Interviewer: What part of the target does this nanobody cover?

Designer: The target is ribosome-binding factor A from Borreliaceae. The covered surface runs along a helix, through a loop and onto a strand, taking in a neighbouring loop too. Structures and outcomes here are all model predictions, so experiments could tell a different story.

Interviewer: The target sequence is MYKNIKKFKLESFIAQEIGNLIVSGGIKDPRIHSFLTVVKVEFSKDLINAKVFMGSIKEGASLDNAVKALNNAKGFIQSQIIKRIKVRSTPKLLFVKDDSLSKSFYVNKLIEGLNTTREN

The starting nanobody is QVQLVESGGGLVQAGGSLRLSCTASGRTSSLNATAWFRQAPGKEREFLATVNLIAGSTYYMDSVKGRFTISRDKGKNTVYLQMDSLKPEDTAVYYCTARAGAYGPIYYWGQGTQVTVSS

Here is the predicted structure of the unmutated complex.
């Protein structure tokens, strides 16, 4: 219970910092564009590894290329997280594709009052 | 909190050009990216291009790379889509969208502007 609370907070901190790197243009790879979104971060039970689930609105091959680019840059990303969060070490990151953001995009559009529903 | 308005659509002959504008108003300071999408009748909305509002970098889908150019004017809170070598297949309603936030982002959408390319 106590360990799970700390794990959840660290997952959120890592997700936020990766998001900040992406929106600031801090990762210098043309495949990493501003509409990429960190969906969630999931640590392994021993906290040695973490999966970073990446999404984007209506992305196909572009998301695959972005995930490949992020995995190629994971050493740099890990170093930036250590500096920012002041932890002794970060988990080893693995970036993976997540399709759930497309559905979240549709729901967010409805909440913001955009007329995109079939019922209008 | 943010309103987006597209303009510049219309009727154009194949091979022609149009420039679309997307102007943001309201609480625009949190915006970090703008993108263009389009939707042709009976088709799903298609992502075209995006610009990073902080770093200035751009990204294009292969279907429009080399023909379309996204750019911005910081002073006017406006993002443009220059569309060259237009084809009848480019006929669609064009939408701009803007993204706020780094984690758990919010997306704002404009009303759309019609582009019709005649043969």
């Amino acid at each position: 219970m106590y360990k799970n609370i700390k794990k959840f907070k660290l997952e959120s901190f890592i997700a936020q910092e990766i998001g900040n790197l992406i929106v600031s243009g801090g990762i210098k790879d043309p495949r990493i564009h501003s509409f990429l979104t960190v969906v969630k971060v999931e640590f392994s039970k021993d906290l040695i590894n973490a999966k970073v689930f990446m999404g984007s609105i209506k992305e196909g091959a572009s998301l695959d290329n972005a995930v490949k680019a992020l995995n190629n840059a994971k050493g740099f990303i890990q170093s930036q997280i250590i500096k920012r969060i002041k932890v002794r070490s970060t988990p080893k990151l693995l970036f993976v594709k997540d399709d759930s953001l497309s559905k979240s995009f549709y729901v967010n559009k409805l909440i913001e009052g955009l007329n995109t529903t079939r019922e209008n | 909190q943010v309103q987006l308005v597209e303009s510049g659509g219309g009727l154009v002959q194949a091979g022609g050009s149009l420039r679309l504008s997307c102007t943001a108003s309201g609480r625009t300071s949190s915006l970090n990216a703008t993108a263009w999408f389009r939707q042709a009748p009976g088709k799903e909305r298609e992502f075209l291009a995006t610009v990073n509002l902080i770093a200035g970098s751009t990204y294009y889908m292969d279907s429009v790379k080399g023909r379309f150019t996204i750019s911005r004017d910081k002073g006017k809170n406006t993002v443009y889509l220059q569309m060259d070598s237009l084809k009848p297949e480019d006929t669609a309603v064009y939408y701009c969208t803007a993204r706020a936030g780094a984690y758990g982002p919010i997306y704002y959408w404009g009303q759309g502007t019609q582009v019709t390319v005649s043969s």

Numbering is sequential along each chain, with no antibody scheme. How do the two meet?

Designer: Target F35 lies among binder A33, A35, T97, R99 and Y107. Binder N32 and N52 meet target V23, while A102 and Y103 in CDR3 rest on the same helix. Framework F37 touches target I57, and framework E44 forms a salt bridge with target K58.

Interviewer: The first mutant has N32S in CDR1 and P105A in CDR3. How does it fare?

Designer: It scores below the starting design. Serine keeps the contact with target V23, which binder I54 now joins, but alanine hardly reaches target T37, where proline rested. Binder Y107 also loses its hydrogen bond to that threonine, so a looser CDR3 may be the cost.

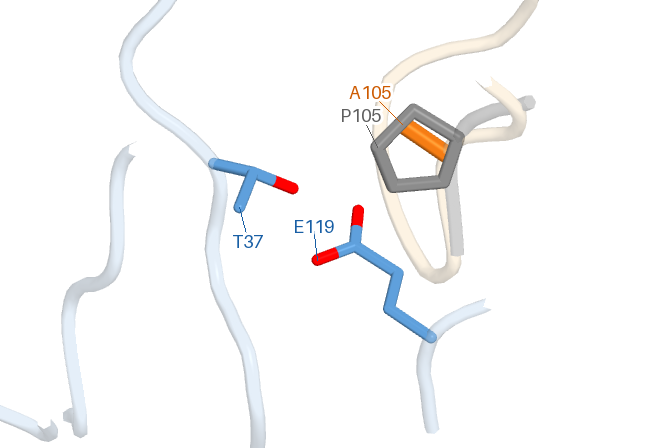
P105A beside target T37 and E119, with the old side chain gray, the new one orange and target residues blue. Each close-up shows one of several predicted models, with close polar atoms joined by dashes; only those that persist from model to model count as bonds in the text.

Interviewer: What about N52F in CDR2 with R99D in CDR3?

Designer: Predicted affinity falls sharply, and the binder has no reliable placement. Binder N52 hydrogen-bonded to the backbone of target V23, and R99 to target T37 and the backbone of S34 and L36. Phenylalanine cannot make such bonds, and aspartate is short and oppositely charged, so either could be responsible.

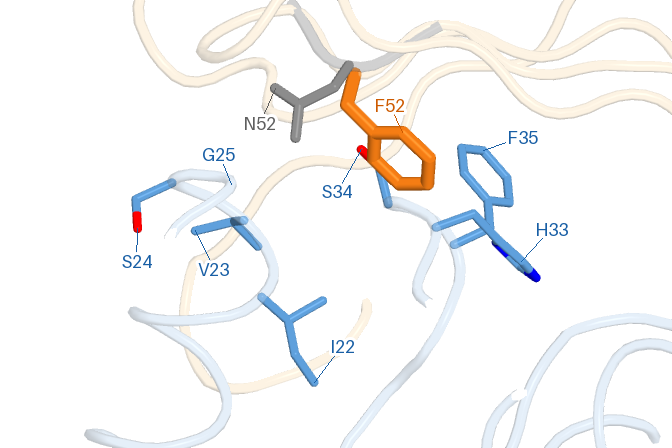
N52F laid onto the earlier pose, near target V23, H33 and S34.

Interviewer: And T34E in CDR1 with R99N?

Designer: That pair is predicted to be strongly deleterious, leaving the binding position uncertain. Asparagine probably cannot span the distance arginine covered to the target backbone. Binder T34 only grazed target F35, but glutamate adds a charge near that hydrophobic ring.

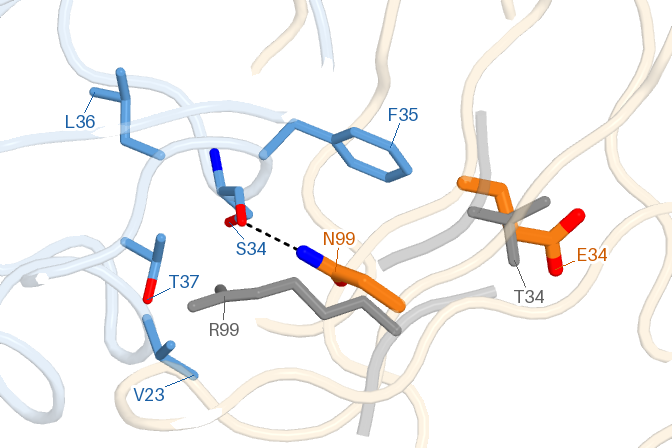
R99N and T34E with target S34, F35, L36 and T37.

Interviewer: Suppose we take I54E in CDR2 and Y107H in CDR3.

Designer: The mutant scores far below the start, with no dependable pose. Binder Y107 lay against target F35 and I57, and I54 brushed target V23 and S24. Both replacements are more polar, which may suit these largely hydrophobic neighbours poorly.

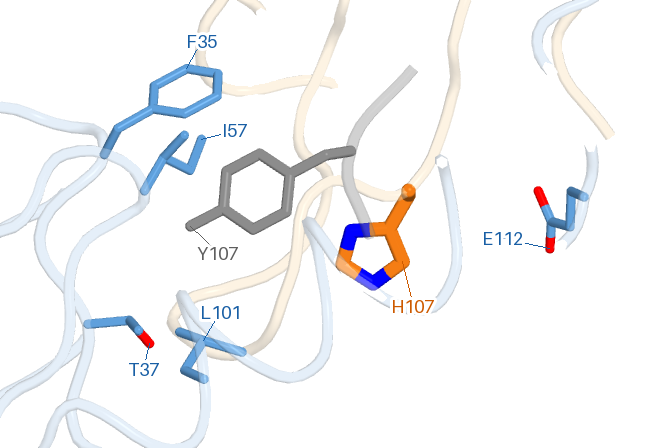
Y107H near target F35, T37 and I57.

Interviewer: What happens with A35L in CDR1 and N52Y?

Designer: Predicted affinity drops steeply, and no convincing complex emerges. Binder A35 already touches target F35, so leucine may crowd it. Tyrosine, meanwhile, puts a large ring where a compact amide bonded to the target backbone.

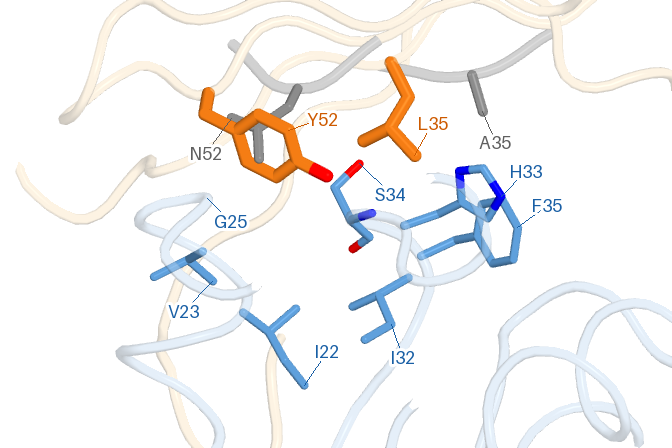
N52Y and A35L with target V23, S34 and F35.

Interviewer: And N52Y with I54V?

Designer: This also scores far below the start and lacks a trustworthy pose. Valine only trims a side chain that scarcely met the target, so I suspect the ring at binder position 52, though it is not tested alone.

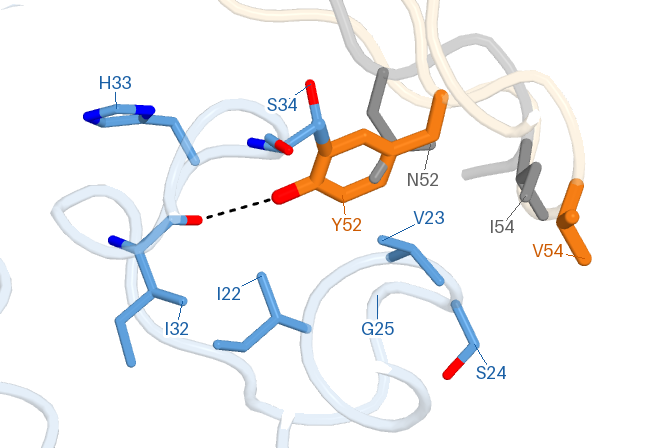
N52Y and I54V near target V23, S24 and S34.

Interviewer: How about T97V and A98G, both in CDR3?

Designer: Predicted affinity rises, and both are carried forward in the best design so far. Valine keeps threonine's contact with target F35 while swapping a hydroxyl for a methyl, and binder F37 now reaches that ring too. Position 98 has no steady target contact either way, so glycine may act through loop shape. Their contributions cannot be separated here.

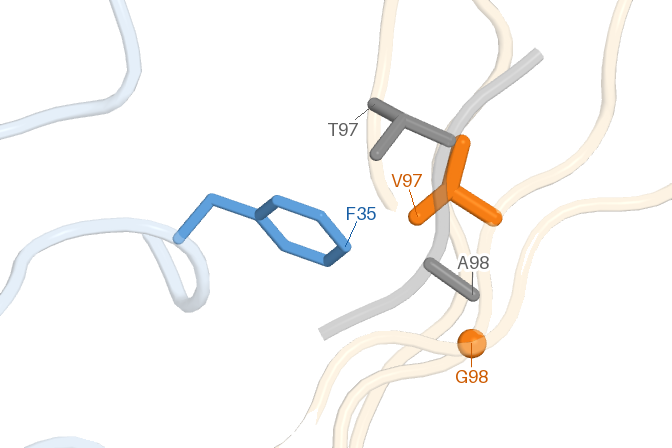
T97V and A98G beside target F35.

Interviewer: From there, what do N32V and the reversal V97T do?

Designer: Together they score below the best design so far. Binder position 32 still touches target V23, and 97 still touches target F35. Binder W109 gains target I57, but F37 loses target F35, suggesting a less complete enclosure of the ring.

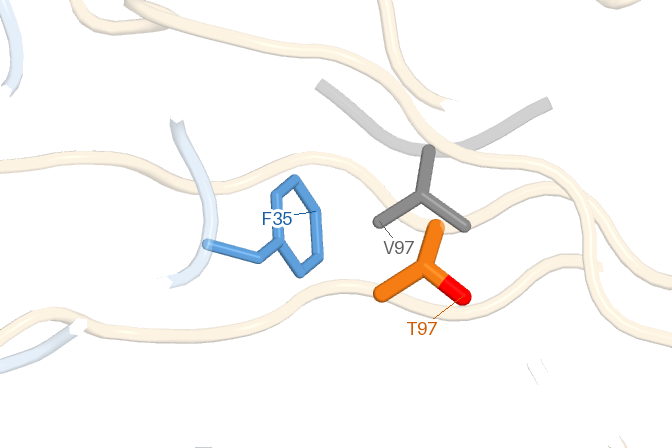
V97T beside target F35.

Interviewer: What of T50V in CDR2 with Y107F?

Designer: The combination is predicted to be deleterious. Valine gains contact with target F35, which threonine merely skimmed. Phenylalanine stays against target F35 and I57 but lacks the hydroxyl that bonded to target T37, and binder A102 loses target V23. Those losses may outweigh the gain.

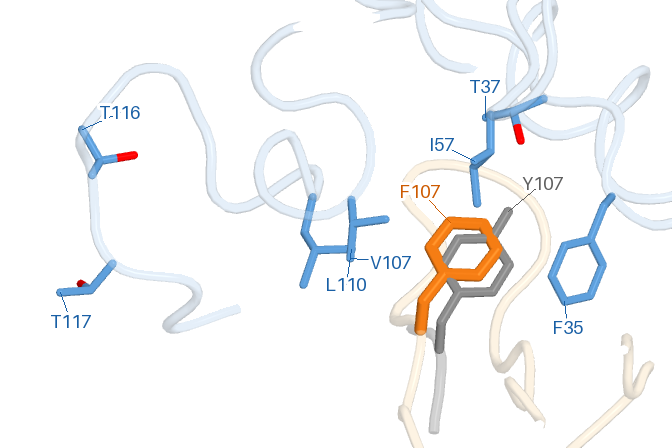
Y107F with target F35, T37 and I57.

Interviewer: And Y107F with T34M?

Designer: Predicted affinity falls. Methionine makes no more of target F35 than threonine did. Binder F107 keeps that ring and meets target F105, but gives up target I57 and the bond to T37, with apparently too little in return.

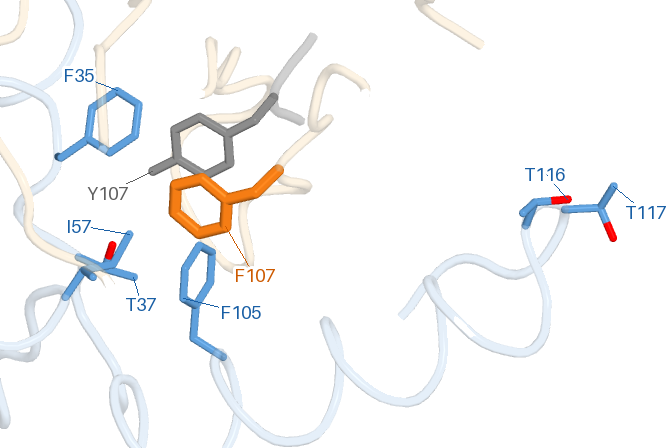
Y107F near target F35, I57 and F105.

Interviewer: And Y107F with G104P, also in CDR3?

Designer: This mutant scores above the best design so far and replaces it. Binder F107 holds target F35 and I57, again without the T37 bond. Glycine 104 brushed target N120, and proline has no steady contact, but it may stiffen the loop: neighbouring Y103 gains a hydrogen bond to the backbone of target V39. Binder I54 gains target V23 while A102 loses it, and R99 loses its bond to target L36. Since Y107F scored lower with other partners, proline is a plausible but unproven source of the gain.

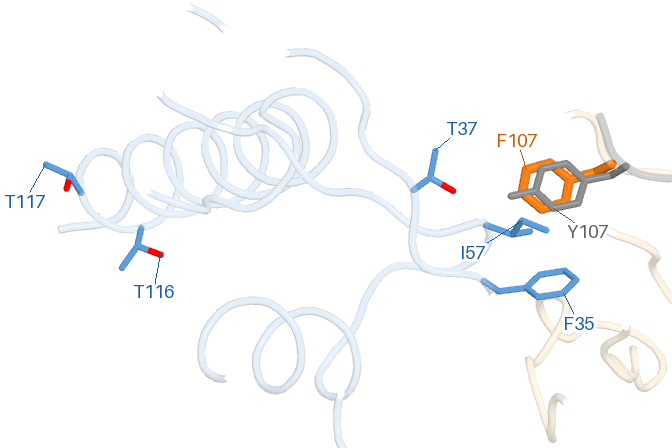
Y107F with target F35, T37 and I57.

Interviewer: What comes of A55V in CDR2 with R99S?

Designer: It scores below the best design so far. Serine still touches target F35 but loses arginine's bond to the backbone of target S34. Valine, like alanine, only skims target S24 and G25. The binder shifts, and although its T50 gains target F35, its F37 loses that ring. Arginine's reach probably helps set the pose.

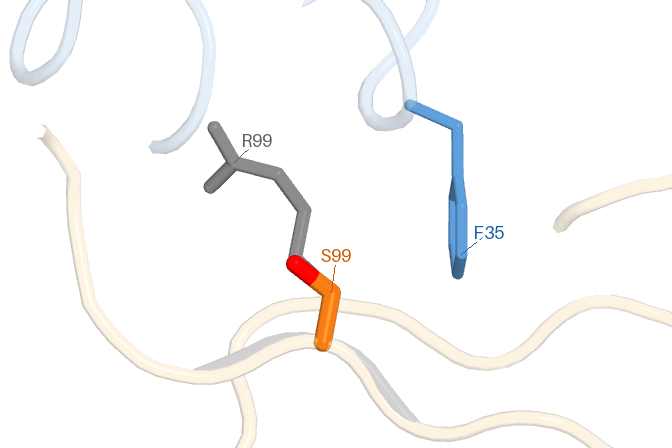
R99S beside target F35, with the old binder laid onto the new pose.

Interviewer: What about I106K and F107I in CDR3?

Designer: They are predicted to be deleterious. Neither residue at binder position 106 engages the target steadily. Isoleucine at 107 keeps target I57 but loses F35, as does binder F37. An aromatic ring seems better shaped to bridge the two target residues.

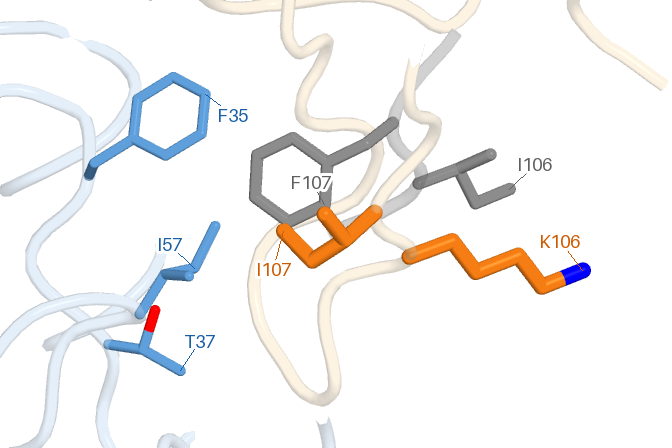
F107I and I106K with target F35, T37 and I57.

Interviewer: How does A35L fare with T50A?

Designer: Predicted affinity falls a long way. Leucine touches target F35, but the pose moves, and binder A33 and F37 lose that ring while F47 picks it up. Alanine at 50 loses threonine's contact with target H33. The larger leucine may be pushing the target's ring out of its seat.

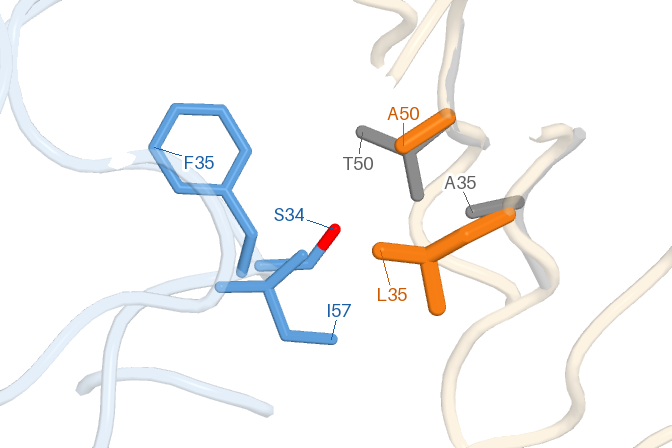
A35L and T50A near target S34, F35 and I57, with the old binder laid onto the new pose.

Interviewer: And the two reversals V97T and G98A?

Designer: The mutant scores below the best design so far. Both positions keep much the same relation to target F35. Binder R99 regains its bond to target L36, and Y59 loses target R31. These contacts explain little, but the result agrees with the earlier gain from the opposite swap.

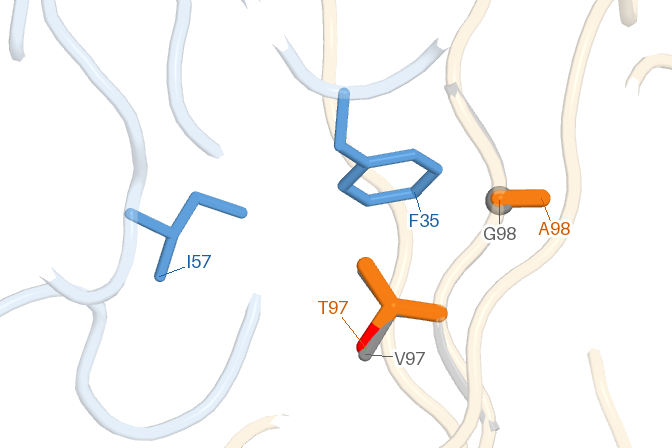
V97T and G98A near target F35 and I57, with the old binder laid onto the new pose.

Interviewer: What do N52T and Y59V do in CDR2?

Designer: They are predicted to be highly deleterious. Threonine touches target V23 but loses asparagine's hydrogen bonds to that residue's backbone and to target S34. Valine keeps target H33 without reaching R31. The binder moves, and new bonds from its T50 and R99 apparently do not compensate.

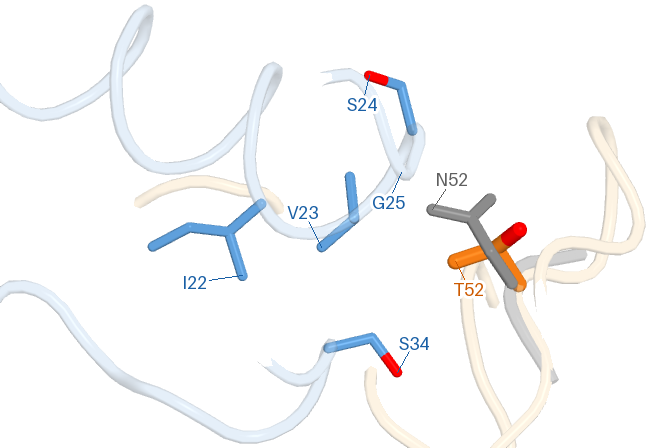
N52T near target V23 and S34, with the old binder laid onto the new pose.

Interviewer: What about A102S and Y103V in CDR3?

Designer: Predicted affinity falls heavily. Alanine sat against target G19 and N20, which serine only grazes. Valine keeps target A15 and Q16, and its backbone bonds to Q16, but tyrosine's contact with target V38 and bond to V39 are gone. The long ring probably helps tie the target's helix and strand to the binder.

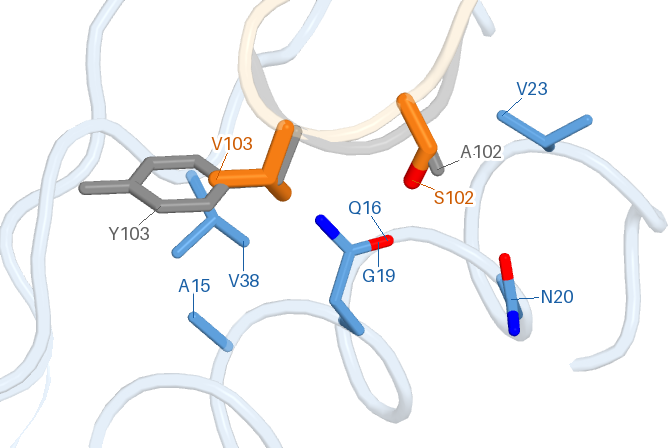
Y103V and A102S with target A15, Q16, G19 and V38, with the old binder laid onto the new pose.

Interviewer: And A55N with Y59S?

Designer: That scores far below the best design so far. Asparagine adds a hydrogen bond to the backbone of target S24, but serine loses target R31 and hardly reaches H33. The pose shifts, with binder F37 leaving target F35 and M61 leaving target S62. Losing the tyrosine's broad surface likely costs more than the bond supplies.

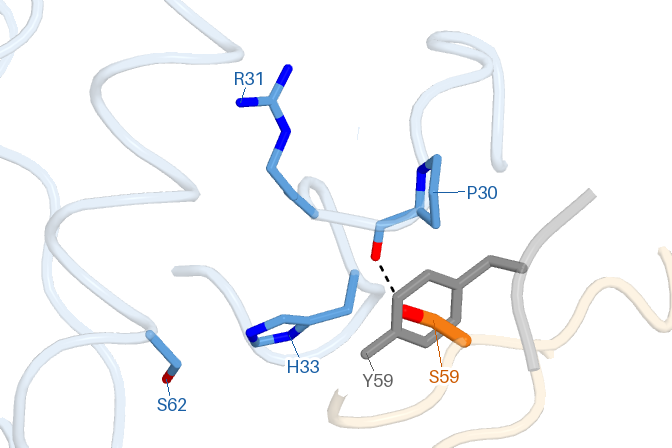
Y59S near target R31, H33 and S62.

Interviewer: What do N32V and V97T do now that the binder carries P104 and F107?

Designer: Predicted affinity rises, and both are kept. They still touch target V23 and F35 respectively, but this time binder F37 stays on the ring. Binder A33 and N52 gain packing with target S34, and R99 with target V23, while I54 loses target V23 and Y103 its bond to target V39. The same pair scored lower earlier, so its effect appears to depend on the surrounding CDR3.

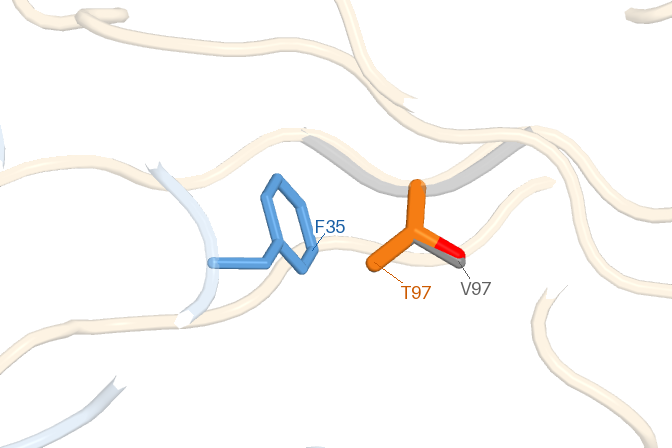
V97T beside target F35, with the old binder laid onto the new pose.

Interviewer: Which design comes out best overall?

Designer: That last mutant, which scores far above the start and has a confidently predicted interface. It carries N32V, A98G, G104P and Y107F, with threonine back at 97.

Its sequence is QVQLVESGGGLVQAGGSLRLSCTASGRTSSLVATAWFRQAPGKEREFLATVNLIAGSTYYMDSVKGRFTISRDKGKNTVYLQMDSLKPEDTAVYYCTGRAGAYPPIFYWGQGTQVTVSS

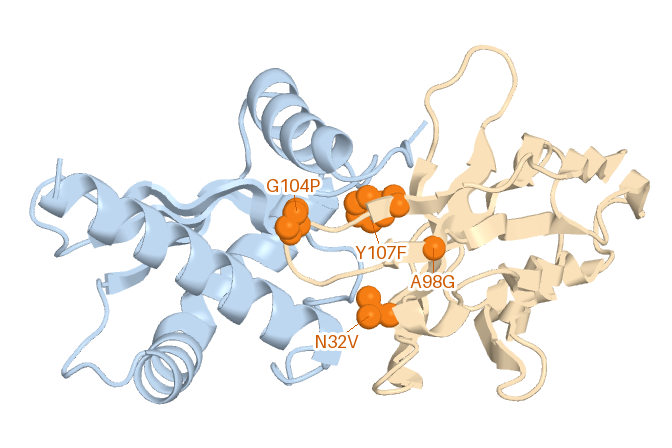
The final complex, with the target pale blue, the binder pale orange and side chains that differ from the start as orange spheres.

Interviewer: So what does this target want from a binder?

Designer: The predictions favor a close enclosure of target F35: small alanines at binder positions 33 and 35, threonine or valine at 97, and aromatic rings at 37 and 107 that also reach target I57. Around it, they favor binder N52 and R99 for hydrogen bonds to the target backbone, Y59 against target R31 and H33, and A102 and Y103 along the helix. Binder V32 against target V23, with G98 and P104 in CDR3, suits the best combination.

They disfavor bulk at binder positions 35 and 52, shorter side chains at 59, 99 and 103, and a polar or nonaromatic replacement at 107. Because the mutations come in pairs, each preference is an inference, and a pair that scores lower in one setting can score higher in another.